# Mutating a minibinder against adenylylsulfate kinase

The starting design is a 66-residue minibinder that lays two helices against adenylylsulfate kinase from Pseudomonas sp. HAR-UPW-AIA-41. Every structure here, and every gain, loss or neutral effect, is computed rather than measured.

Target sequence: MVIWLIGLSGAGKTTIGKCVHREWKKHEPNTVLVDGDEIRELFSLNQEDSDYSLDGRRKNAERIKHLCAWLDRQGVNVVCNILLLFGDVSDWNRENLSGYLEVYISTPLNVVKKRDSKGLYSAAEKGEMKNVVGIDIPFPPPAHPDLTIDNSDSNPEHELVAKQILSRVKGHAA

Starting binder: QDEAEEFFRRQFRRTLREMEKEIEKGLKSSDPEERKKALEDMEIFELAARVFEKYMKEYEEEQKEQ

Predicted starting complex, target first:
């Protein structure tokens, strides 16, 4: 079973993803977390501006897709945190994975820019950083998410959100 | 719980070793398509191995805090 958490940088994917992984693992130890930023770090895909271009982002999305598919074929559950721009990757997942739950973390751009927890958006607006999604690369919302989570509030109950997400997994104990 | 998690760790490690062996066979194949697939599988293997290394480090840190 694979759960993809999709959203802008700063939307809350990492925090929610860690909570989902922790809650899921309590009942199914065969569960791992795949984080897009960690994959970039492990493969040194965070060194150049081109690593974050549309072409670089597609290559990374394909790697993560194939990793998740391999894990799924081994009977391993996956929580995947990704900024996904490519609907054909979502379509492939639905057709090829044993179970796929697509969760859109719908934190609006103005909210993530105000949070700016990594300094990403202010650096992009000053011209100090390129290929920032929501600034110089458009972010189309996912066309057909299985669940949409509004994480725009200042008091997030991430563990409750994780339980809400896991309630959509067939056979998961509530 | 600890027994189920230990079983998972052993099975994951075994599965990685099996994938590595299949990649090695594919790289030596006379069929160019099998060699191409083995090269693509090498990238997935490297990612999976790093995911497992991280899992093991987090597990070991949790045991120390226990």
């Amino acid at each position: 079973m694979v759960i993809w958490l999709i959203g802008l940088s700063g939307a809350g994917k990492t925090t929610i993803g860690k909570c989902v992984h922790r809650e899921w693992k309590k009942h199914e130890p065969n569960t791992v977390l795949v984080d897009g930023d960690e994959i970039r770090e492990l493969f040194s895909l965070n060194q150049e501006d081109s690593d974050y271009s549309l072409d670089g982002r597609r290559k990374n999305a394909e790697r993560i897709k194939h990793l998740c598919a391999w894990l799924d074929r081994q009977g391993v559950n996956v929580v995947c945190n990704i900024l996904l721009l490519f609907g054909d990757v979502s379509d492939w997942n639905r057709e090829n994975l044993s179970g796929y739950l697509e969760v859109y973390i719908s934190t609006p751009l103005n909210v993530v820019k105000k949070r700016d927890s990594k300094g990403l958006y202010s650096a992009a607006e000053k011209g100090e950083m390129k290929n920032v999604v929501g600034i110089d690369i458009p972010f189309p919302p996912p066309a057909h998410p299985d669940l949409t989570i509004d994480n725009s509030d200042s008091n997030p109950e991430h563990e409750l959100v994780a339980k809400q997400i896991l309630s959509r997994v067939k056979g998961h104990a509530a | 719980q600890d027994e189920a998690e230990e079983f998972f760790r052993r099975q994951f490690r075994r599965t990685l070793r099996e994938m590595e062996k299949e990649i090695e066979k594919g790289l030596k194949s006379s069929d160019p398509e099998e060699r191409k697939k083995a090269l693509e599988d090498m990238e997935i293997f490297e990612l999976a191995a790093r995911v497992f290394e991280k899992y093991m480090k987090e597990y070991e840190e949790e045991q120390k805090e226990q």

On the binder's first helix, Phe8, Phe12, Thr15 and Met19 cover a largely nonpolar surface running from target Pro29 to Trp70. The second helix also meets Trp70 and reaches target Leu42 and Phe43. Binder Glu5, Glu43 and Lys54 form salt bridges with target Lys25, Arg63 and Glu38, respectively.

Each mutant changes one binder residue and is compared with the parent sequence, the best design up to that point.

## 1. Leu47→Tyr

Leu47, on the second helix, nestles against target Ile39, Phe43 and Leu67. With tyrosine here, the mutant scores far below the parent sequence. No reliable binding pose emerges, perhaps because the ring is too bulky for this hydrophobic patch.

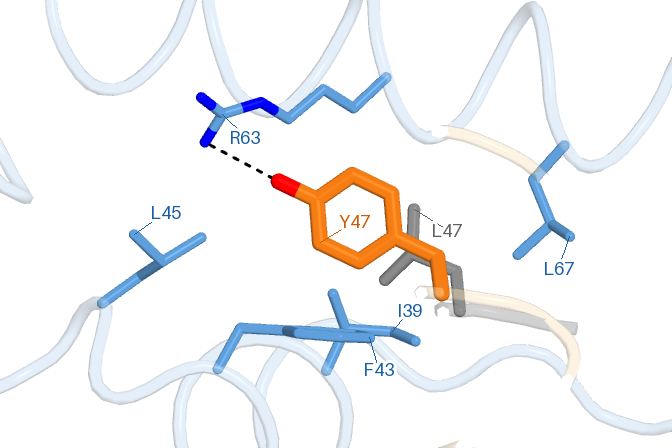
Leu47→Tyr, with the old side chain in gray, the new one in orange, and target residues including Ile39, Phe43 and Leu67 in blue. Throughout, dashed lines are the polar contacts of just the one model drawn; some don't hold up in repeat predictions, and the text doesn't count them.

## 2. Ala4→Ser

Ala4, early in the first helix, only grazes target Pro29. The modelled interface deteriorates with serine. The new residue does rest against Pro29, so the cost may lie in serine's weaker helix preference.

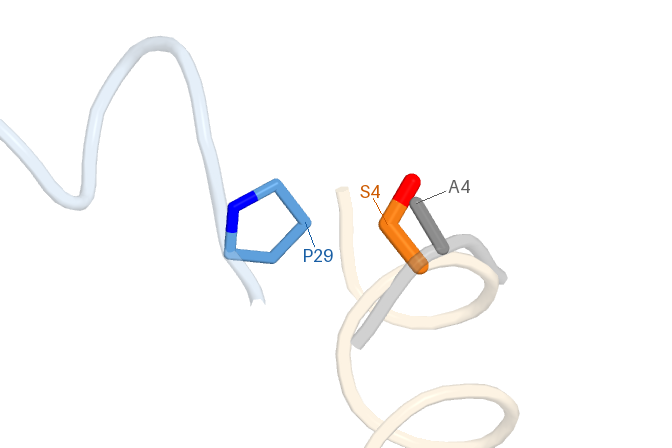
Ala4→Ser beside target Pro29.

## 3. Met19→Asn

Met19, further along the first helix, lies against target Trp70. The asparagine mutant scores far below the parent sequence and cannot be placed with confidence. A short polar amide is probably a poor cover for the broad indole ring.

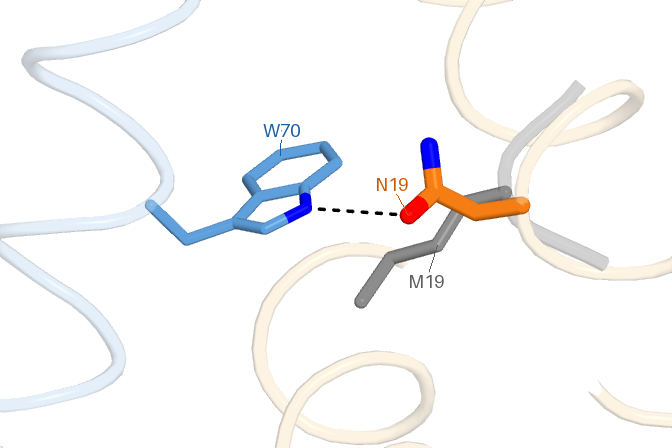
Met19→Asn beside target Trp70.

## 4. Ile44→Asn

Ile44, on the second helix, contacts target His66 and Trp70. Asparagine makes the modelled interface deteriorate sharply, leaving the pose uncertain. Burying an amide without hydrogen-bond partners would be costly, which may explain the drop.

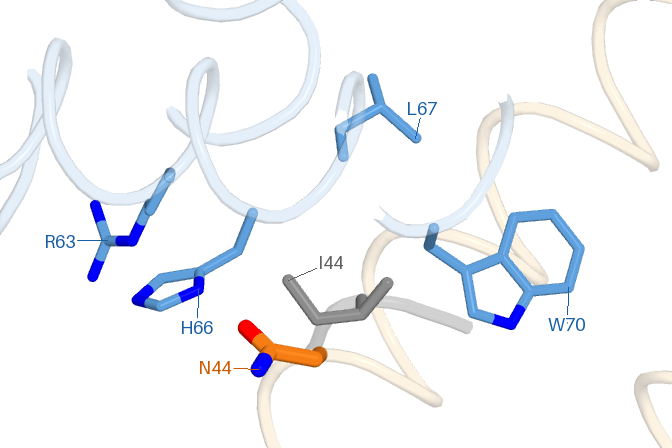
Ile44→Asn with target Arg63, His66, Leu67 and Trp70.

## 5. Ile44→Val

Valine trims one carbon from the same isoleucine, which touches target His66 and Trp70. This mutant scores far below the parent sequence, again without a dependable pose. Since valine is also nonpolar, this design seems sensitive to the exact fit here.

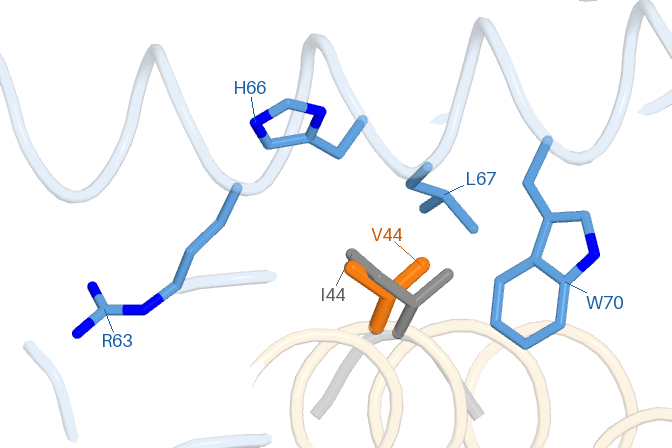
Ile44→Val with target Arg63, His66, Leu67 and Trp70.

## 6. Tyr55→Trp

Tyr55, on the second helix, leans on target Lys25 and hydrogen-bonds to it. The tryptophan mutant scores below the parent sequence. Its larger ring meets target Asn30 and Val32 instead, which apparently does not repay the lost Lys25 interactions.

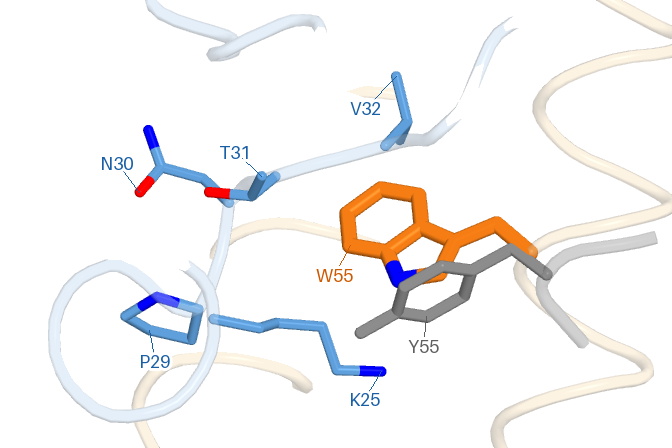
Tyr55→Trp near target Lys25, Asn30 and Val32.

## 7. Lys54→Tyr

Neighbouring Lys54 lies along target Glu38 and forms a salt bridge with it. With tyrosine, the modelled interface deteriorates. The ring still touches Glu38 but carries no charge, suggesting that the ion pair matters beyond simple contact.

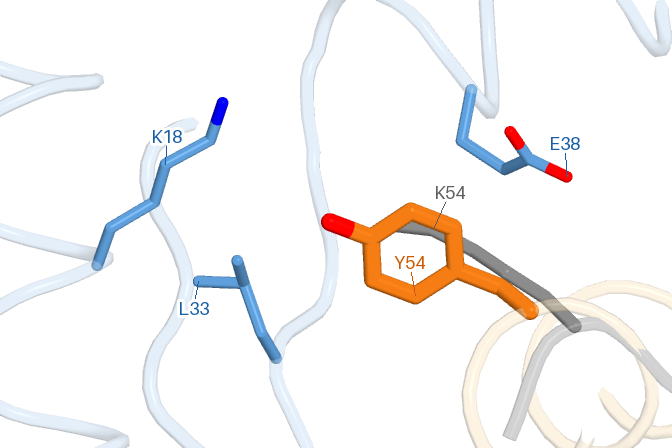
Lys54→Tyr with target Lys18, Leu33 and Glu38.

## 8. Glu43→Thr

Binder Glu43, on the second helix, touches target Phe43 and pairs with target Arg63. Threonine scores far below the parent sequence, and no trustworthy pose is found. Short and neutral, it probably supplies neither glutamate's reach nor a counterweight to the arginine's charge.

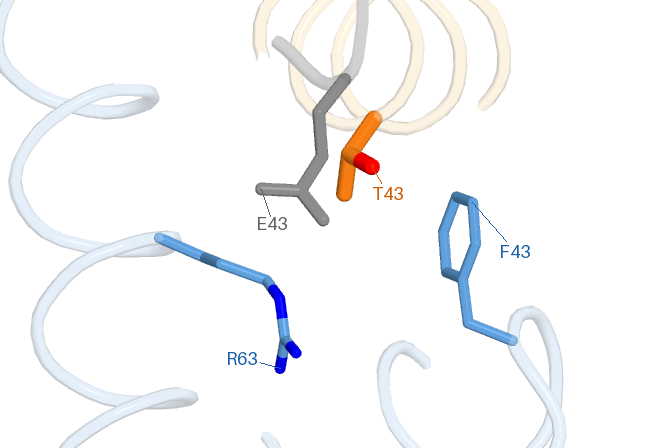
Glu43→Thr beside target Phe43 and Arg63.

## 9. Met19→Leu

Leucine replaces the flexible methionine that rests on target Trp70. The modelled interface improves, and this mutant becomes the parent sequence. Leu19 keeps the same partner, so the gain may come from a helix-friendly hydrocarbon that gives up less freedom when it settles against the ring.

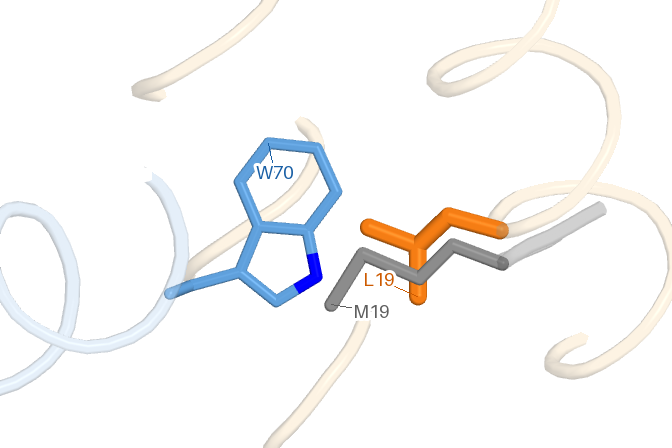
Met19→Leu beside target Trp70.

## 10. Phe8→Val

Phe8, on the first helix, spans target Pro29, Asn30, Val32 and Val76. The valine mutant scores far below the parent sequence. Its placement is unresolved, plausibly because a small branched side chain cannot bridge that surface.

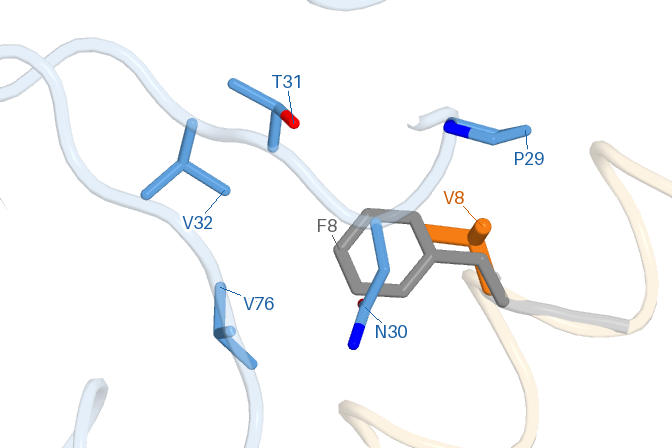
Phe8→Val among target Pro29, Asn30, Val32 and Val76.

## 11. Leu47→Ala

In the current parent sequence, Leu47 touches target Ile39, Phe43, Arg63 and Leu67. The alanine mutant scores above it and is carried forward.

Ala47 retains only Phe43 and Leu67, but contacts shift elsewhere. Binder Glu46 reaches target Leu42, binder Tyr55 hydrogen-bonds to the backbone of target Pro29, and binder Glu62 replaces Glu5 in the salt bridge to target Lys25. The smaller side chain may let the whole second helix settle more favorably.

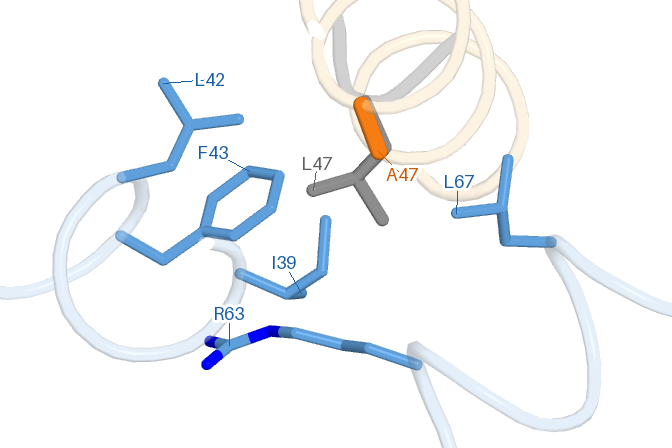
Leu47→Ala with target Ile39, Leu42, Phe43 and Leu67.

## 12. Ala4→Met

Methionine lengthens the side chain at position 4, where alanine just brushes target Pro29. The mutant scores about level with the parent sequence and is not kept. Met4 lies against Pro29 and binder Val51 picks up target Val34, so added contacts do not guarantee a gain.

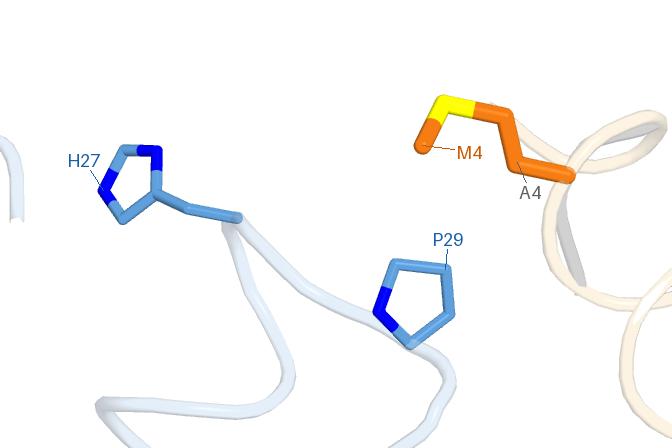
Ala4→Met near target His27 and Pro29.

## 13. Phe8→Tyr

Tyrosine adds a hydroxyl to the ring that covers target Pro29, Asn30, Val32 and Val76. The modelled interface deteriorates badly. Tyr8 keeps Pro29 and Asn30 but loses both valines. Target Lys25 also loses its packing with binder Tyr55 and trades its salt bridge from Glu62 back to Glu5. The hydroxyl probably fits poorly by the nonpolar valines and displaces the binder.

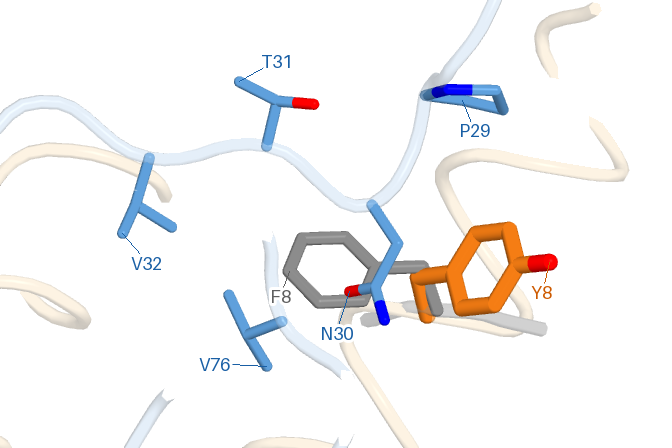
Phe8→Tyr among target Pro29, Asn30, Val32 and Val76.

## 14. Phe8→Asp

Aspartate puts a negative charge where Phe8 meets target Pro29, Asn30, Val32 and Val76. It scores far below the parent sequence, with no convincing pose. Losing the ring and stripping water from a carboxylate are both likely penalties.

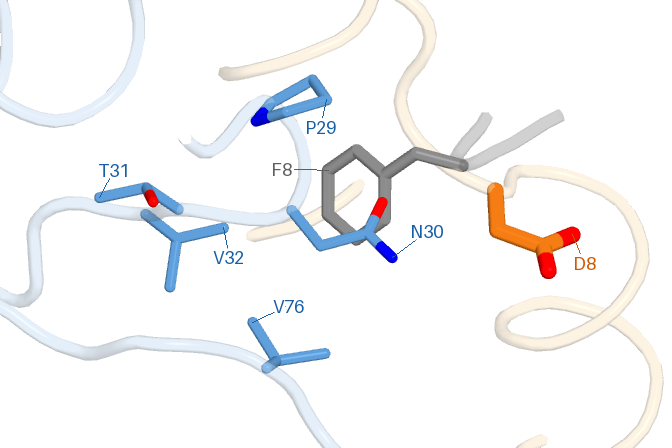
Phe8→Asp among target Pro29, Asn30, Val32 and Val76.

## 15. Gln1→Asn

Gln1, in the binder's N-terminal loop, hydrogen-bonds to the backbone of target Lys26. Asparagine scores much the same, and the parent sequence stands. Asn1 makes no lasting target contact, which suggests that this terminal bond contributes little.

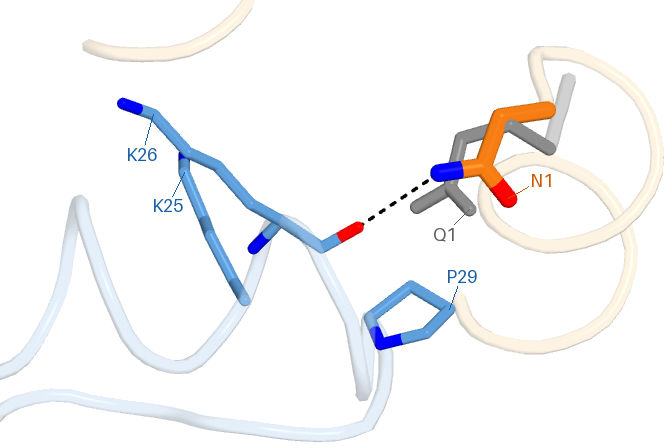
Gln1→Asn near target Lys25, Lys26 and Pro29.

## 16. Ala4→Lys

Lysine brings a long, positively charged side chain to the spot where alanine skims target Pro29. The modelled interface improves, and Lys4 joins the parent sequence. It rests on Pro29, but so do serine and methionine, so that contact alone does not explain the gain. Favorable electrostatics within the binder's acidic N-terminal stretch is one possibility.

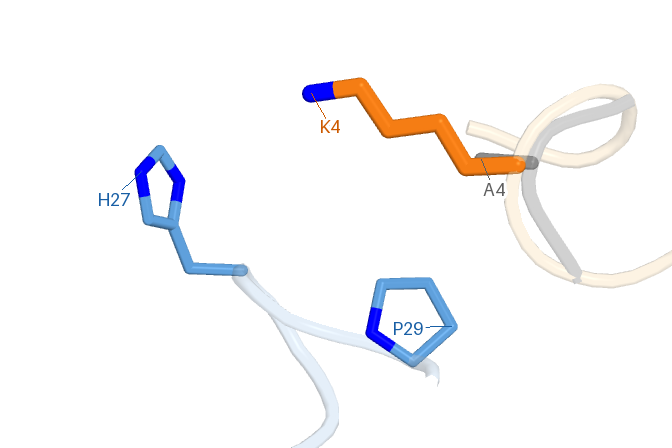
Ala4→Lys near target His27 and Pro29.

## 17. Ala47→Leu

This mutation restores leucine where Ala47 touches target Phe43 and Leu67. The mutant scores far below the parent sequence, so alanine stays. Leu47 regains target Ile39, but binder Glu46 loses target Leu42 and Phe43, consistent with a larger residue propping this part of the helix away.

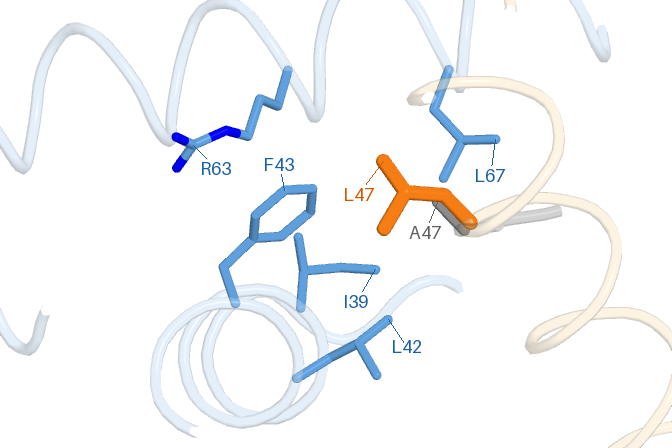
Ala47→Leu with target Ile39, Leu42, Phe43 and Leu67.

## 18. Ile44→Val

Valine again replaces the isoleucine against target His66 and Trp70, now in a binder carrying Lys4, Leu19 and Ala47. It scores on a par with the parent sequence and is not adopted. Val44 holds both contacts and adds target Leu67. The intervening mutations seem to make this position more tolerant, though none can be singled out as the cause.

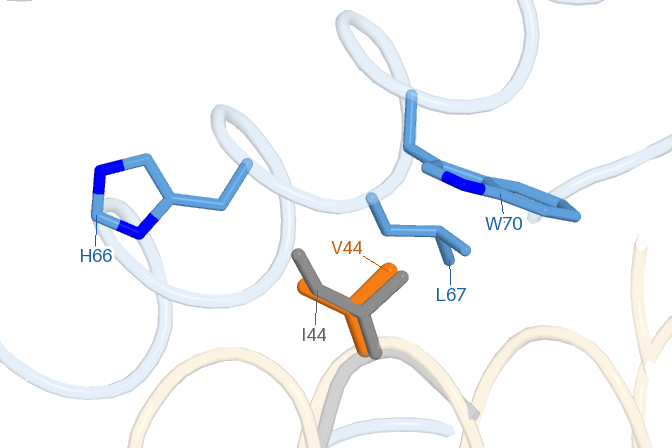
Ile44→Val with target His66, Leu67 and Trp70.

## The resulting design

The best design combines Ala4→Lys, Met19→Leu and Leu47→Ala. It scores far above the starting design, and its interface is predicted with confidence.

Final binder: QDEKEEFFRRQFRRTLRELEKEIEKGLKSSDPEERKKALEDMEIFEAAARVFEKYMKEYEEEQKEQ

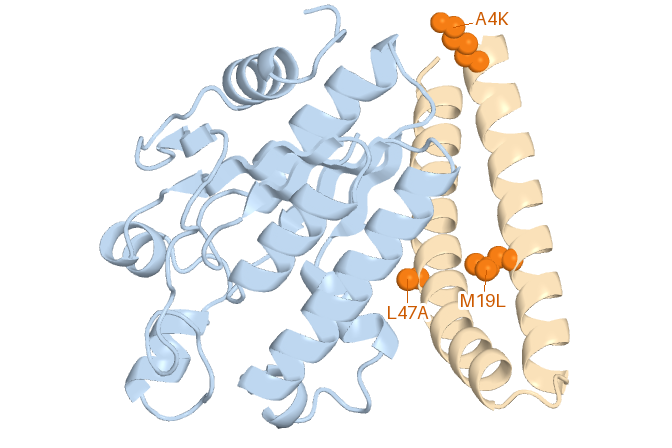
The final complex, with the target in pale blue, the binder in pale orange and the side chains that differ from the start as orange spheres.

## What this target wants from a binder

The predictions favor a closely fitted nonpolar core. Binder position 8 prefers phenylalanine against target Val32 and Val76, with valine, tyrosine and aspartate all much poorer. Target Trp70 is well served by leucine at binder position 19 and isoleucine at 44. Asparagine is disfavored at both, and valine at 44 is tolerated only in the improved binder. Position 47, facing target Phe43 and Leu67, does best with alanine, so the bulk of leucine or tyrosine is worth avoiding.

Around that core, the models favor keeping binder Glu43 paired with target Arg63, binder Lys54 paired with target Glu38, and binder Tyr55 hydrogen-bonding near target Lys25 and Pro29. Lysine is the best residue tried at binder position 4. Throughout, predicted binding appears to depend more on how well both helices sit than on how much any one side chain touches.